Client: The target is an HTH luxR-type domain-containing protein from Vibrio.

Target sequence: MSAIFCEIGYHKARECFPELSERQFQCLMLYSLGVSYSDIGIKMECNYQSVQNTMSRMLAKFSVGSVPELRMVFFLRVMMR

Starting binder: MTEEELLEMAEKQIDELMSINLSPSSIKLLEEAIDELSEKVKKKPNPIQIRFLEMLKRVLKKQQQ

Backbone model:
Amino acid sequence: MSAIFCEIGYHKARECFPELSERQFQCLMLYSLGVSYSDIGIKMECNYQSVQNTMSRMLAKFSVGSVPELRMVFFLRVMMR
Amino acid sequence: MTEEELLEMAEKQIDELMSINLSPSSIKLLEEAIDELSEKVKKKPNPIQIRFLEMLKRVLKKQQQ
């Protein structure tokens, strides 16, 4: 369980995204909470490009036009639950 | 994290959408979410969801200007 998520109920948010792998969900969650790509990379032990690729792949999955719009998707699912 | 703290985070992070043009598909997603949430809060009022709904409406209104 990620230490970052202990304050917002990781399991509740994770259940909102059954179609995502654990790695994809963690990238989306951290980004949506305001964590930079650089810091996401540090936390997930991968480089900036890997984070960027992971985020870009989620655009098509959620039919949104840009990475910042993924934050809208994240909070829509979590807050409407 | 409490629901109020989650709402405050959502408000902070989603407010940045006020400065960008959302794609047509994102606008449709936003419109559908507003409709769905409006019906949900009518059936079971929830102060946190009502505030979130108001924020979503502000984002949509900005896109229409």

Consultant: All structures and binding effects here are computed rather than measured, and may be mistaken.

Client: What happens with tyrosine in place of the binder's Leu6 and alanine in place of its Ser26? Leu6, in helix 1, rests on target Phe75, Val78 and Met79; Ser26, in helix 2, hydrogen-bonds to target Glu69.

Consultant: Predicted binding hardly changes, so the starting design remains the baseline. Tyr6 meets target Phe74 and Val78 and hydrogen-bonds to Gly9's backbone, while Ala26 cannot keep serine's bond. Gain and loss may cancel.

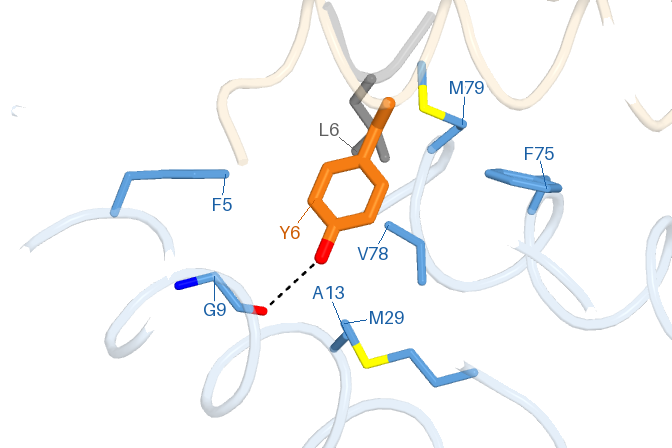
Tyrosine in place of Leu6 near target Gly9, Phe75 and Val78, with the old side chain gray, the new orange and the target blue. The close-ups each come from a single predicted structure, whose polar contacts are dashed; the text follows the consensus of the predictions, so the two can differ.

Client: Take proline in place of Gln13, tyrosine in place of Ile20 and lysine in place of Leu56. Gln13 touches target Leu33 and Phe75 and hydrogen-bonds to Arg71. The loop residue Ile20 grazes target Ser66, Pro68 and Glu69, and Leu56, in helix 3, contacts Leu76.

Consultant: This variant is predicted to bind far worse, with no reliable placement on the target. Proline could disrupt helix 1, and lysine brings charge to a hydrophobic contact, but the effects are inseparable.

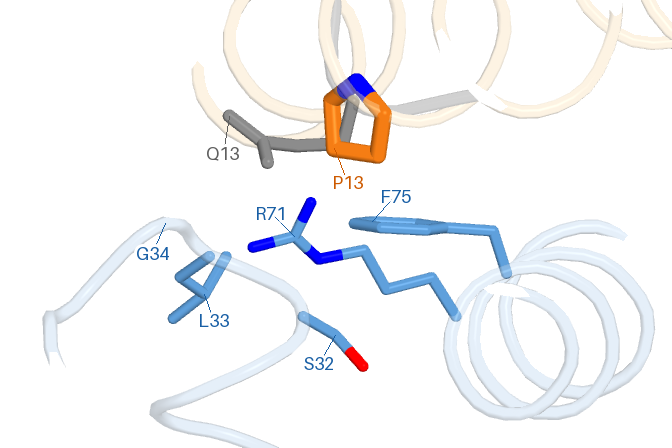
Proline in place of Gln13, near target Leu33, Arg71 and Phe75.

Client: And proline in place of Lys40, which hydrogen-bonds to the backbone of target Met80?

Consultant: The calculation disfavors it. Pro40 makes no lasting target contact and may also distort helix 2.

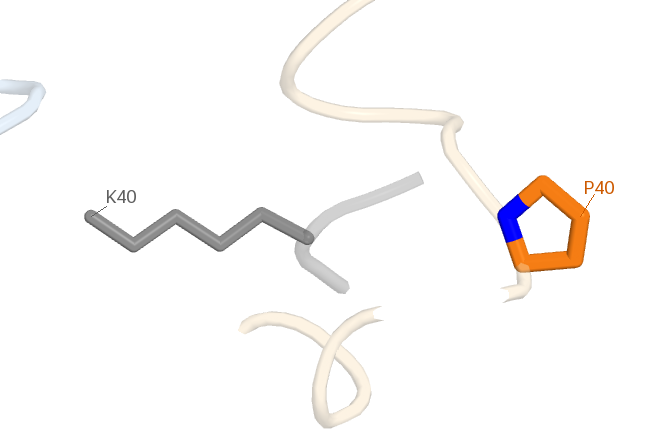
Proline in place of Lys40, with the old binder overlaid on the new pose and no target residue nearby.

Client: How about asparagine in place of Ser25, in helix 2, which hydrogen-bonds to the backbone of target Ser63?

Consultant: That is expected to enhance affinity, and becomes the baseline. Asn25 bonds to the backbones of both Phe62 and Ser63 on the target, probably because its amide reaches farther than a hydroxyl.

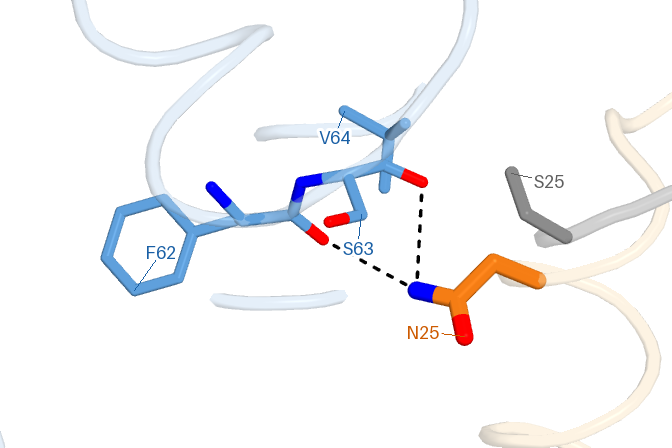
Asparagine in place of Ser25, beside target Phe62, Ser63 and Val64.

Client: What of phenylalanine in place of Leu7 and arginine in place of Glu36? These touch target Met79 and Met80, respectively.

Consultant: The pair scores below the baseline. Both keep their partners, but binder Gln13, Glu16 and Ala33 each lose a contact. The bulkier side chains may shift the fit.

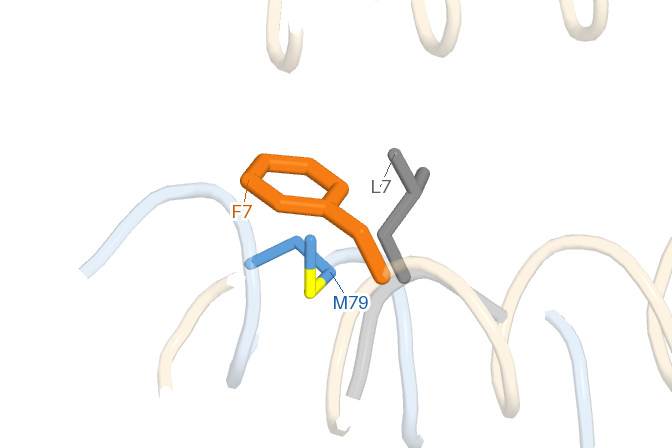
Phenylalanine in place of Leu7, beside target Met79.

Client: Consider isoleucine in place of Glu16, aspartate in place of Ser23 and lysine in place of Leu30. Glu16 touches target Pro68 and forms a salt bridge with Arg71. Ser23, in a loop, hydrogen-bonds to target Gly65 and Glu69, and Leu30 lies against Met72.

Consultant: Predicted binding is much weaker, and no dependable pose emerges. Isoleucine cannot form the salt bridge, aspartate may repel target Glu69, and lysine suits Met72 poorly. Any could contribute.

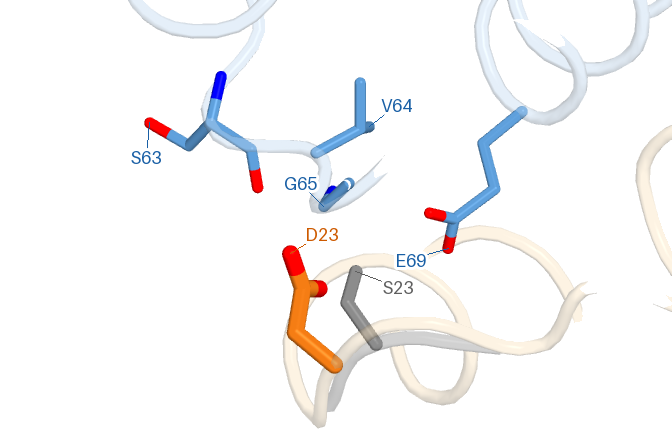
Aspartate in place of Ser23, overlaid on the baseline's pose near target Gly65 and Glu69.

Client: What about just tyrosine in place of Gln13, the residue touching target Leu33, Arg71 and Phe75?

Consultant: It scores level with the baseline and is not kept. The ring lies against target Gly34 and Arg71, perhaps compensating for the lost hydrogen bond.

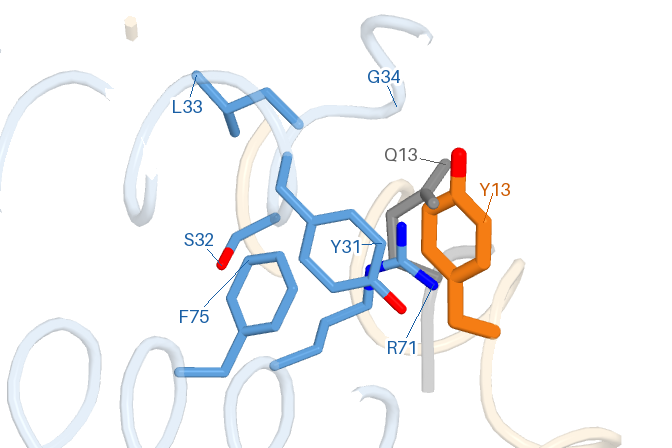
Tyrosine in place of Gln13, near target Leu33, Gly34 and Arg71.

Client: Suppose we put histidine in place of Ser26, which bonds to target Glu69, and leucine in place of Ala33, which touches target Leu76 and Met80.

Consultant: That is expected to reduce affinity sharply, leaving the pose uncertain. Both enlarge small residues on helix 2, so crowding is plausible.

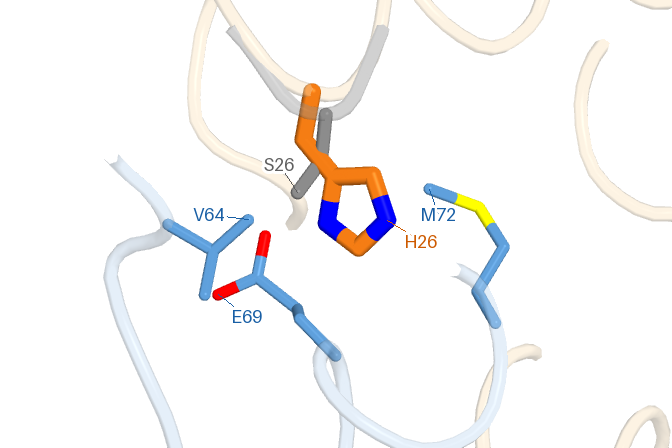
Histidine in place of Ser26, overlaid on the baseline's pose near target Val64, Glu69 and Met72.

Client: And asparagine in place of Leu17, which helix 1 sets against target Pro68, Glu69 and Met72?

Consultant: The calculation shows no clear preference, so the baseline stays. Asn17 has no steady target contact and binder Glu16 loses its salt bridge, but binder Met18 reaches target Met72, possibly making up the difference.

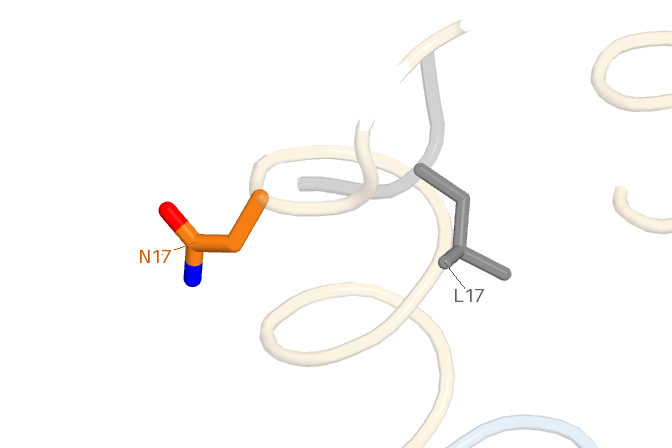
Asparagine in place of Leu17, with the old binder overlaid on the new pose and no target residue nearby.

Client: How does the binder fare with serine in place of Thr2, lysine in place of Glu3 and tyrosine in place of Gln13? Only Gln13 has steady target contacts, with Leu33, Arg71 and Phe75.

Consultant: It is predicted to bind more tightly, and all three edits enter the baseline. Ser2 stays free, Tyr13 again meets target Gly34 and Arg71, and Lys3 reaches Met79 despite the like charge of target Arg81 nearby. Since tyrosine alone is neutral, the gain probably involves the N-terminal edits.

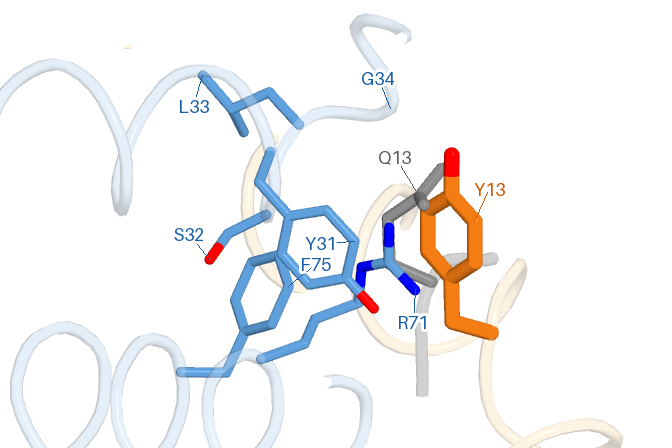
Tyrosine in place of Gln13, with target Gly34, Arg71 and Phe75.

Client: What about methionine in place of Lys40, giving up its bond to target Met80's backbone?

Consultant: Expected affinity is about the same, and lysine stays. Met40 only brushes target Met80, so the bond seems dispensable. Proline's earlier penalty may therefore reflect helix distortion.

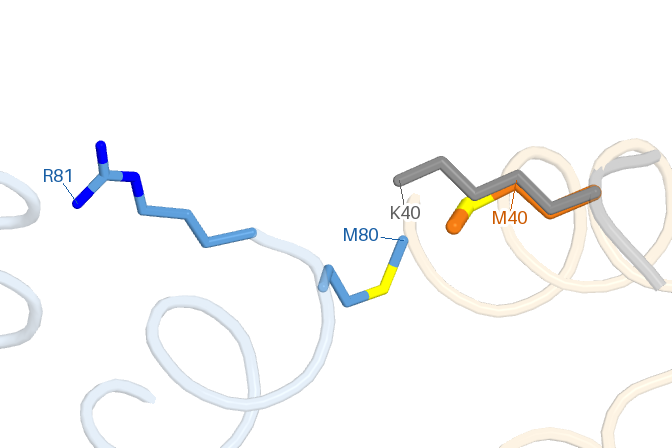
Methionine in place of Lys40, near target Met80 and Arg81.

Client: And phenylalanine in place of Leu22, a loop residue against target Glu69?

Consultant: It scores alongside the baseline, which stands. Phe22 and binder Leu30 gain contact with target Met72 while binder Leu17 loses it, apparently an even exchange.

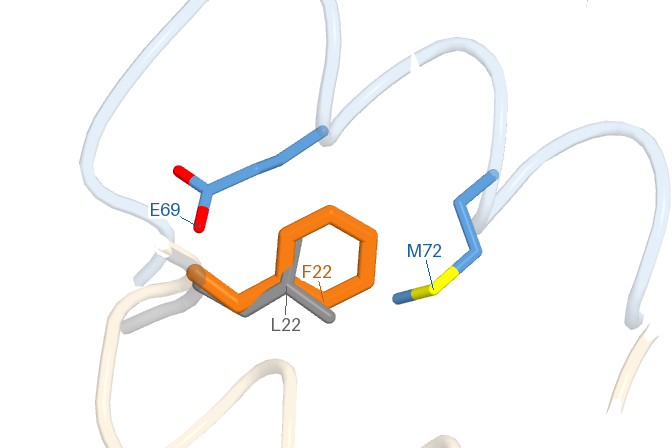
Phenylalanine in place of Leu22, beside target Glu69 and Met72.

Client: Take tyrosine in place of Leu6 with methionine in place of Gln49. Leu6 now touches target Val78 and Met79; Gln49, in helix 3, has no stable contact.

Consultant: The calculation favors this pair, making it the baseline. Tyr6 nestles against target Leu33, Phe74, Phe75 and Val78, Met49 meets Met79, and binder Lys3 gains a bond to Met79's backbone. Fuller coverage of this hydrophobic surface probably helps, though neither edit is isolated.

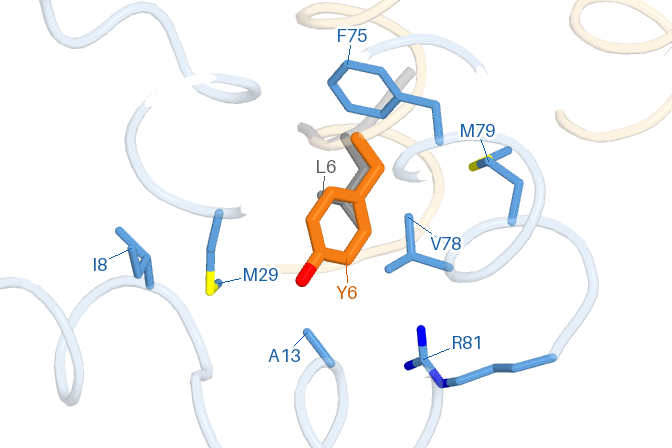
Tyrosine in place of Leu6, among target Phe75, Val78 and Met79.

Client: What comes of alanine in place of Ser26, isoleucine in place of Leu29 and valine in place of Ile48? Ser26 bonds to target Glu69, Leu29 skims Val73 and Leu76, and Ile48 skims Met79.

Consultant: Predicted binding holds steady, and none is adopted. Ile29 and Val48 remain marginal contacts. Ala26 loses the bond, but binder Ser23 and Asn25 gain bonds to the target's backbone, which may compensate.

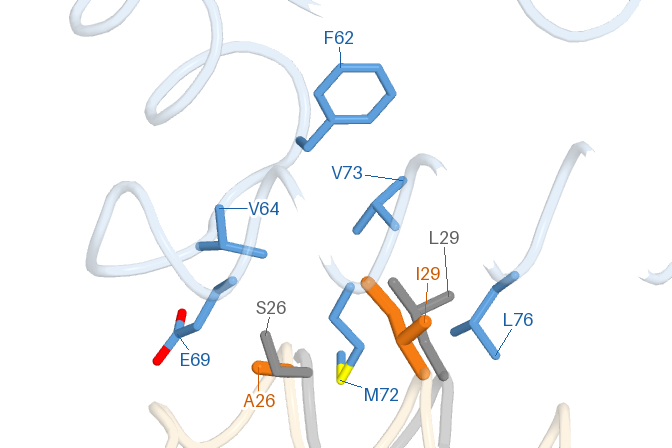
Alanine in place of Ser26 and isoleucine in place of Leu29, near target Glu69, Met72 and Val73.

Client: Consider tryptophan in place of Glu16, phenylalanine in place of Leu37 and arginine in place of Leu56. On the target, Glu16 engages Pro68 and Arg71, Leu37 touches Met80, and Leu56 touches Leu76.

Consultant: This scores far below the baseline, without a trustworthy pose. Added bulk or charge beside target Leu76 could be responsible. Losing the salt bridge seems insufficient, since the Asn17 variant tolerates that.

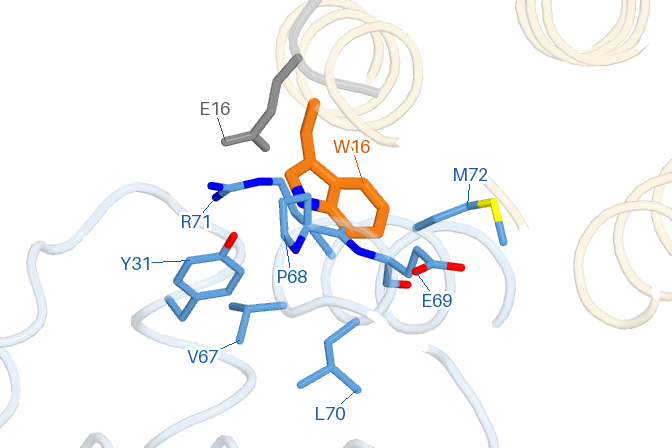
Tryptophan in place of Glu16, overlaid on the baseline's pose near target Pro68 and Arg71.

Client: What about glutamate in place of Lys3, tyrosine in place of Leu22 and arginine in place of Glu36? Lys3 bonds to the backbones of target Met79 and Arg81, Leu22 touches Glu69, and Glu36 touches Met80.

Consultant: The variant is predicted to bind far more weakly. Tyr22 adds target Met72 and Arg36 keeps Met80, but Glu3 loses both bonds, plausibly because carboxylate cannot donate to backbone carbonyls. Arg36 also appears in an earlier disfavored pair, so it may share responsibility.

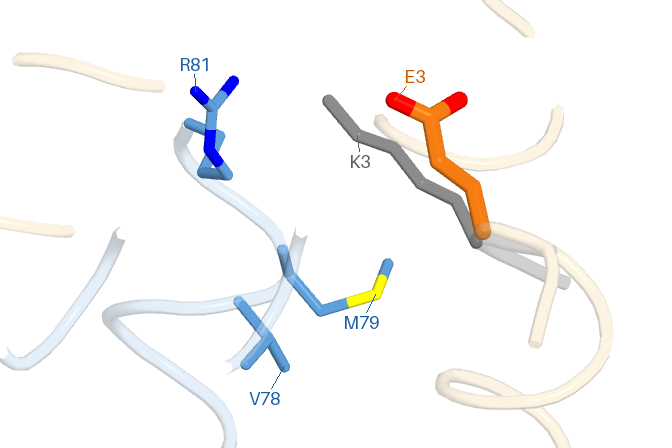
Glutamate in place of Lys3, near target Val78, Met79 and Arg81.

Client: And leucine in place of Tyr6 with lysine in place of Met49? Tyr6 covers target Leu33, Phe74, Phe75 and Val78, while Met49 rests on Met79.

Consultant: Together they are expected to reduce affinity. Leu6 reaches only target Phe75 and Met79, Lys49 scarcely meets Met79 and Met80, and binder Lys3 loses its bond to Met79. Thinner hydrophobic packing is a likely cause.

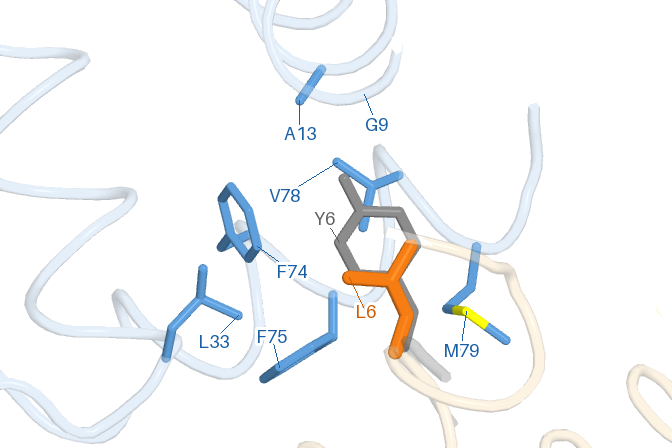
Leucine in place of Tyr6, near target Phe74, Phe75 and Met79.

Client: How about phenylalanine in place of both Tyr13, which lies against target Gly34 and Arg71, and Leu29, which grazes Val73 and Leu76?

Consultant: The calculation rates this about equal, so the baseline holds. Phe13 keeps both contacts and adds target Leu33, suggesting the hydroxyl is unnecessary. Phe29 meets target Val64 and Val73, but the extra contacts bring no evident gain.

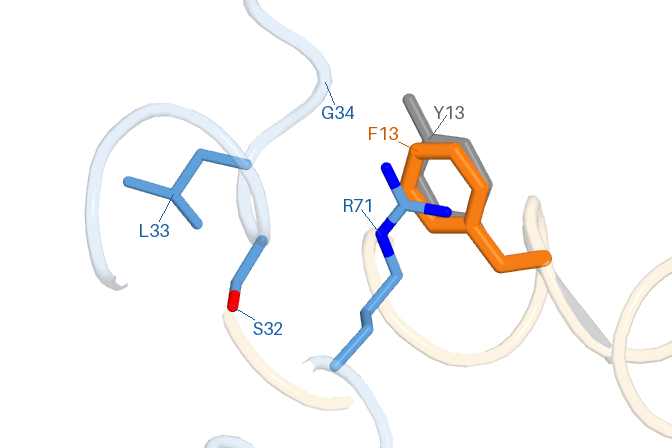
Phenylalanine in place of Tyr13, beside target Leu33, Gly34 and Arg71.

Client: Which design is best overall?

Consultant: The baseline carrying Ser2, Lys3, Tyr6, Tyr13, Asn25 and Met49. It is predicted to bind far better than the start, with a confidently modelled interface.

Its sequence: MSKEEYLEMAEKYIDELMSINLSPNSIKLLEEAIDELSEKVKKKPNPIMIRFLEMLKRVLKKQQQ

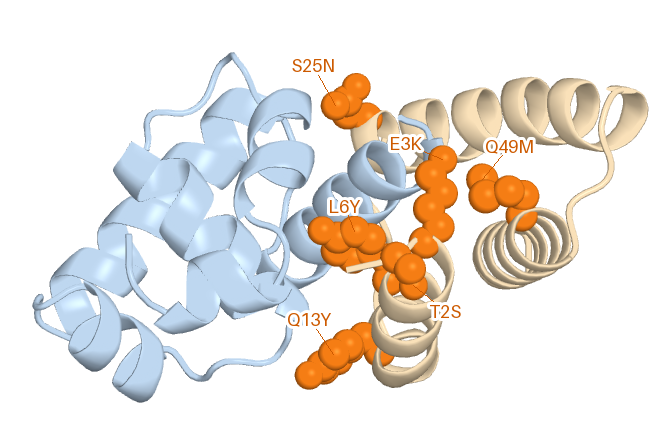
The whole final complex, target pale blue and binder pale orange, with side chains that differ from the start as orange spheres.

Client: What does this target want from a binder?

Consultant: The predictions favor hydrophobic coverage of target Leu33 and the helical stretch from Phe74 to Met80, supplied by binder Tyr6, Met9, Ala10, Leu37, Met49, Phe52 and Leu56. Around it they favor hydrogen-bond donors for the target's backbone: Asn25, the only edit with an isolated predicted gain, and probably Lys3. Binder Ser23 and Ser26 engage target Glu69, and Glu16 pairs with Arg71, although the bonds from positions 16 and 26 appear expendable. Positions 13, 22 and 29 tolerate aromatic rings.

The predictions disfavor proline at binder position 40. With less certainty, because the edits come in groups, they argue against proline at 13, positive charge at 30, 36, 49 or 56, negative charge at 3 or 23, and larger side chains at 26 and 33.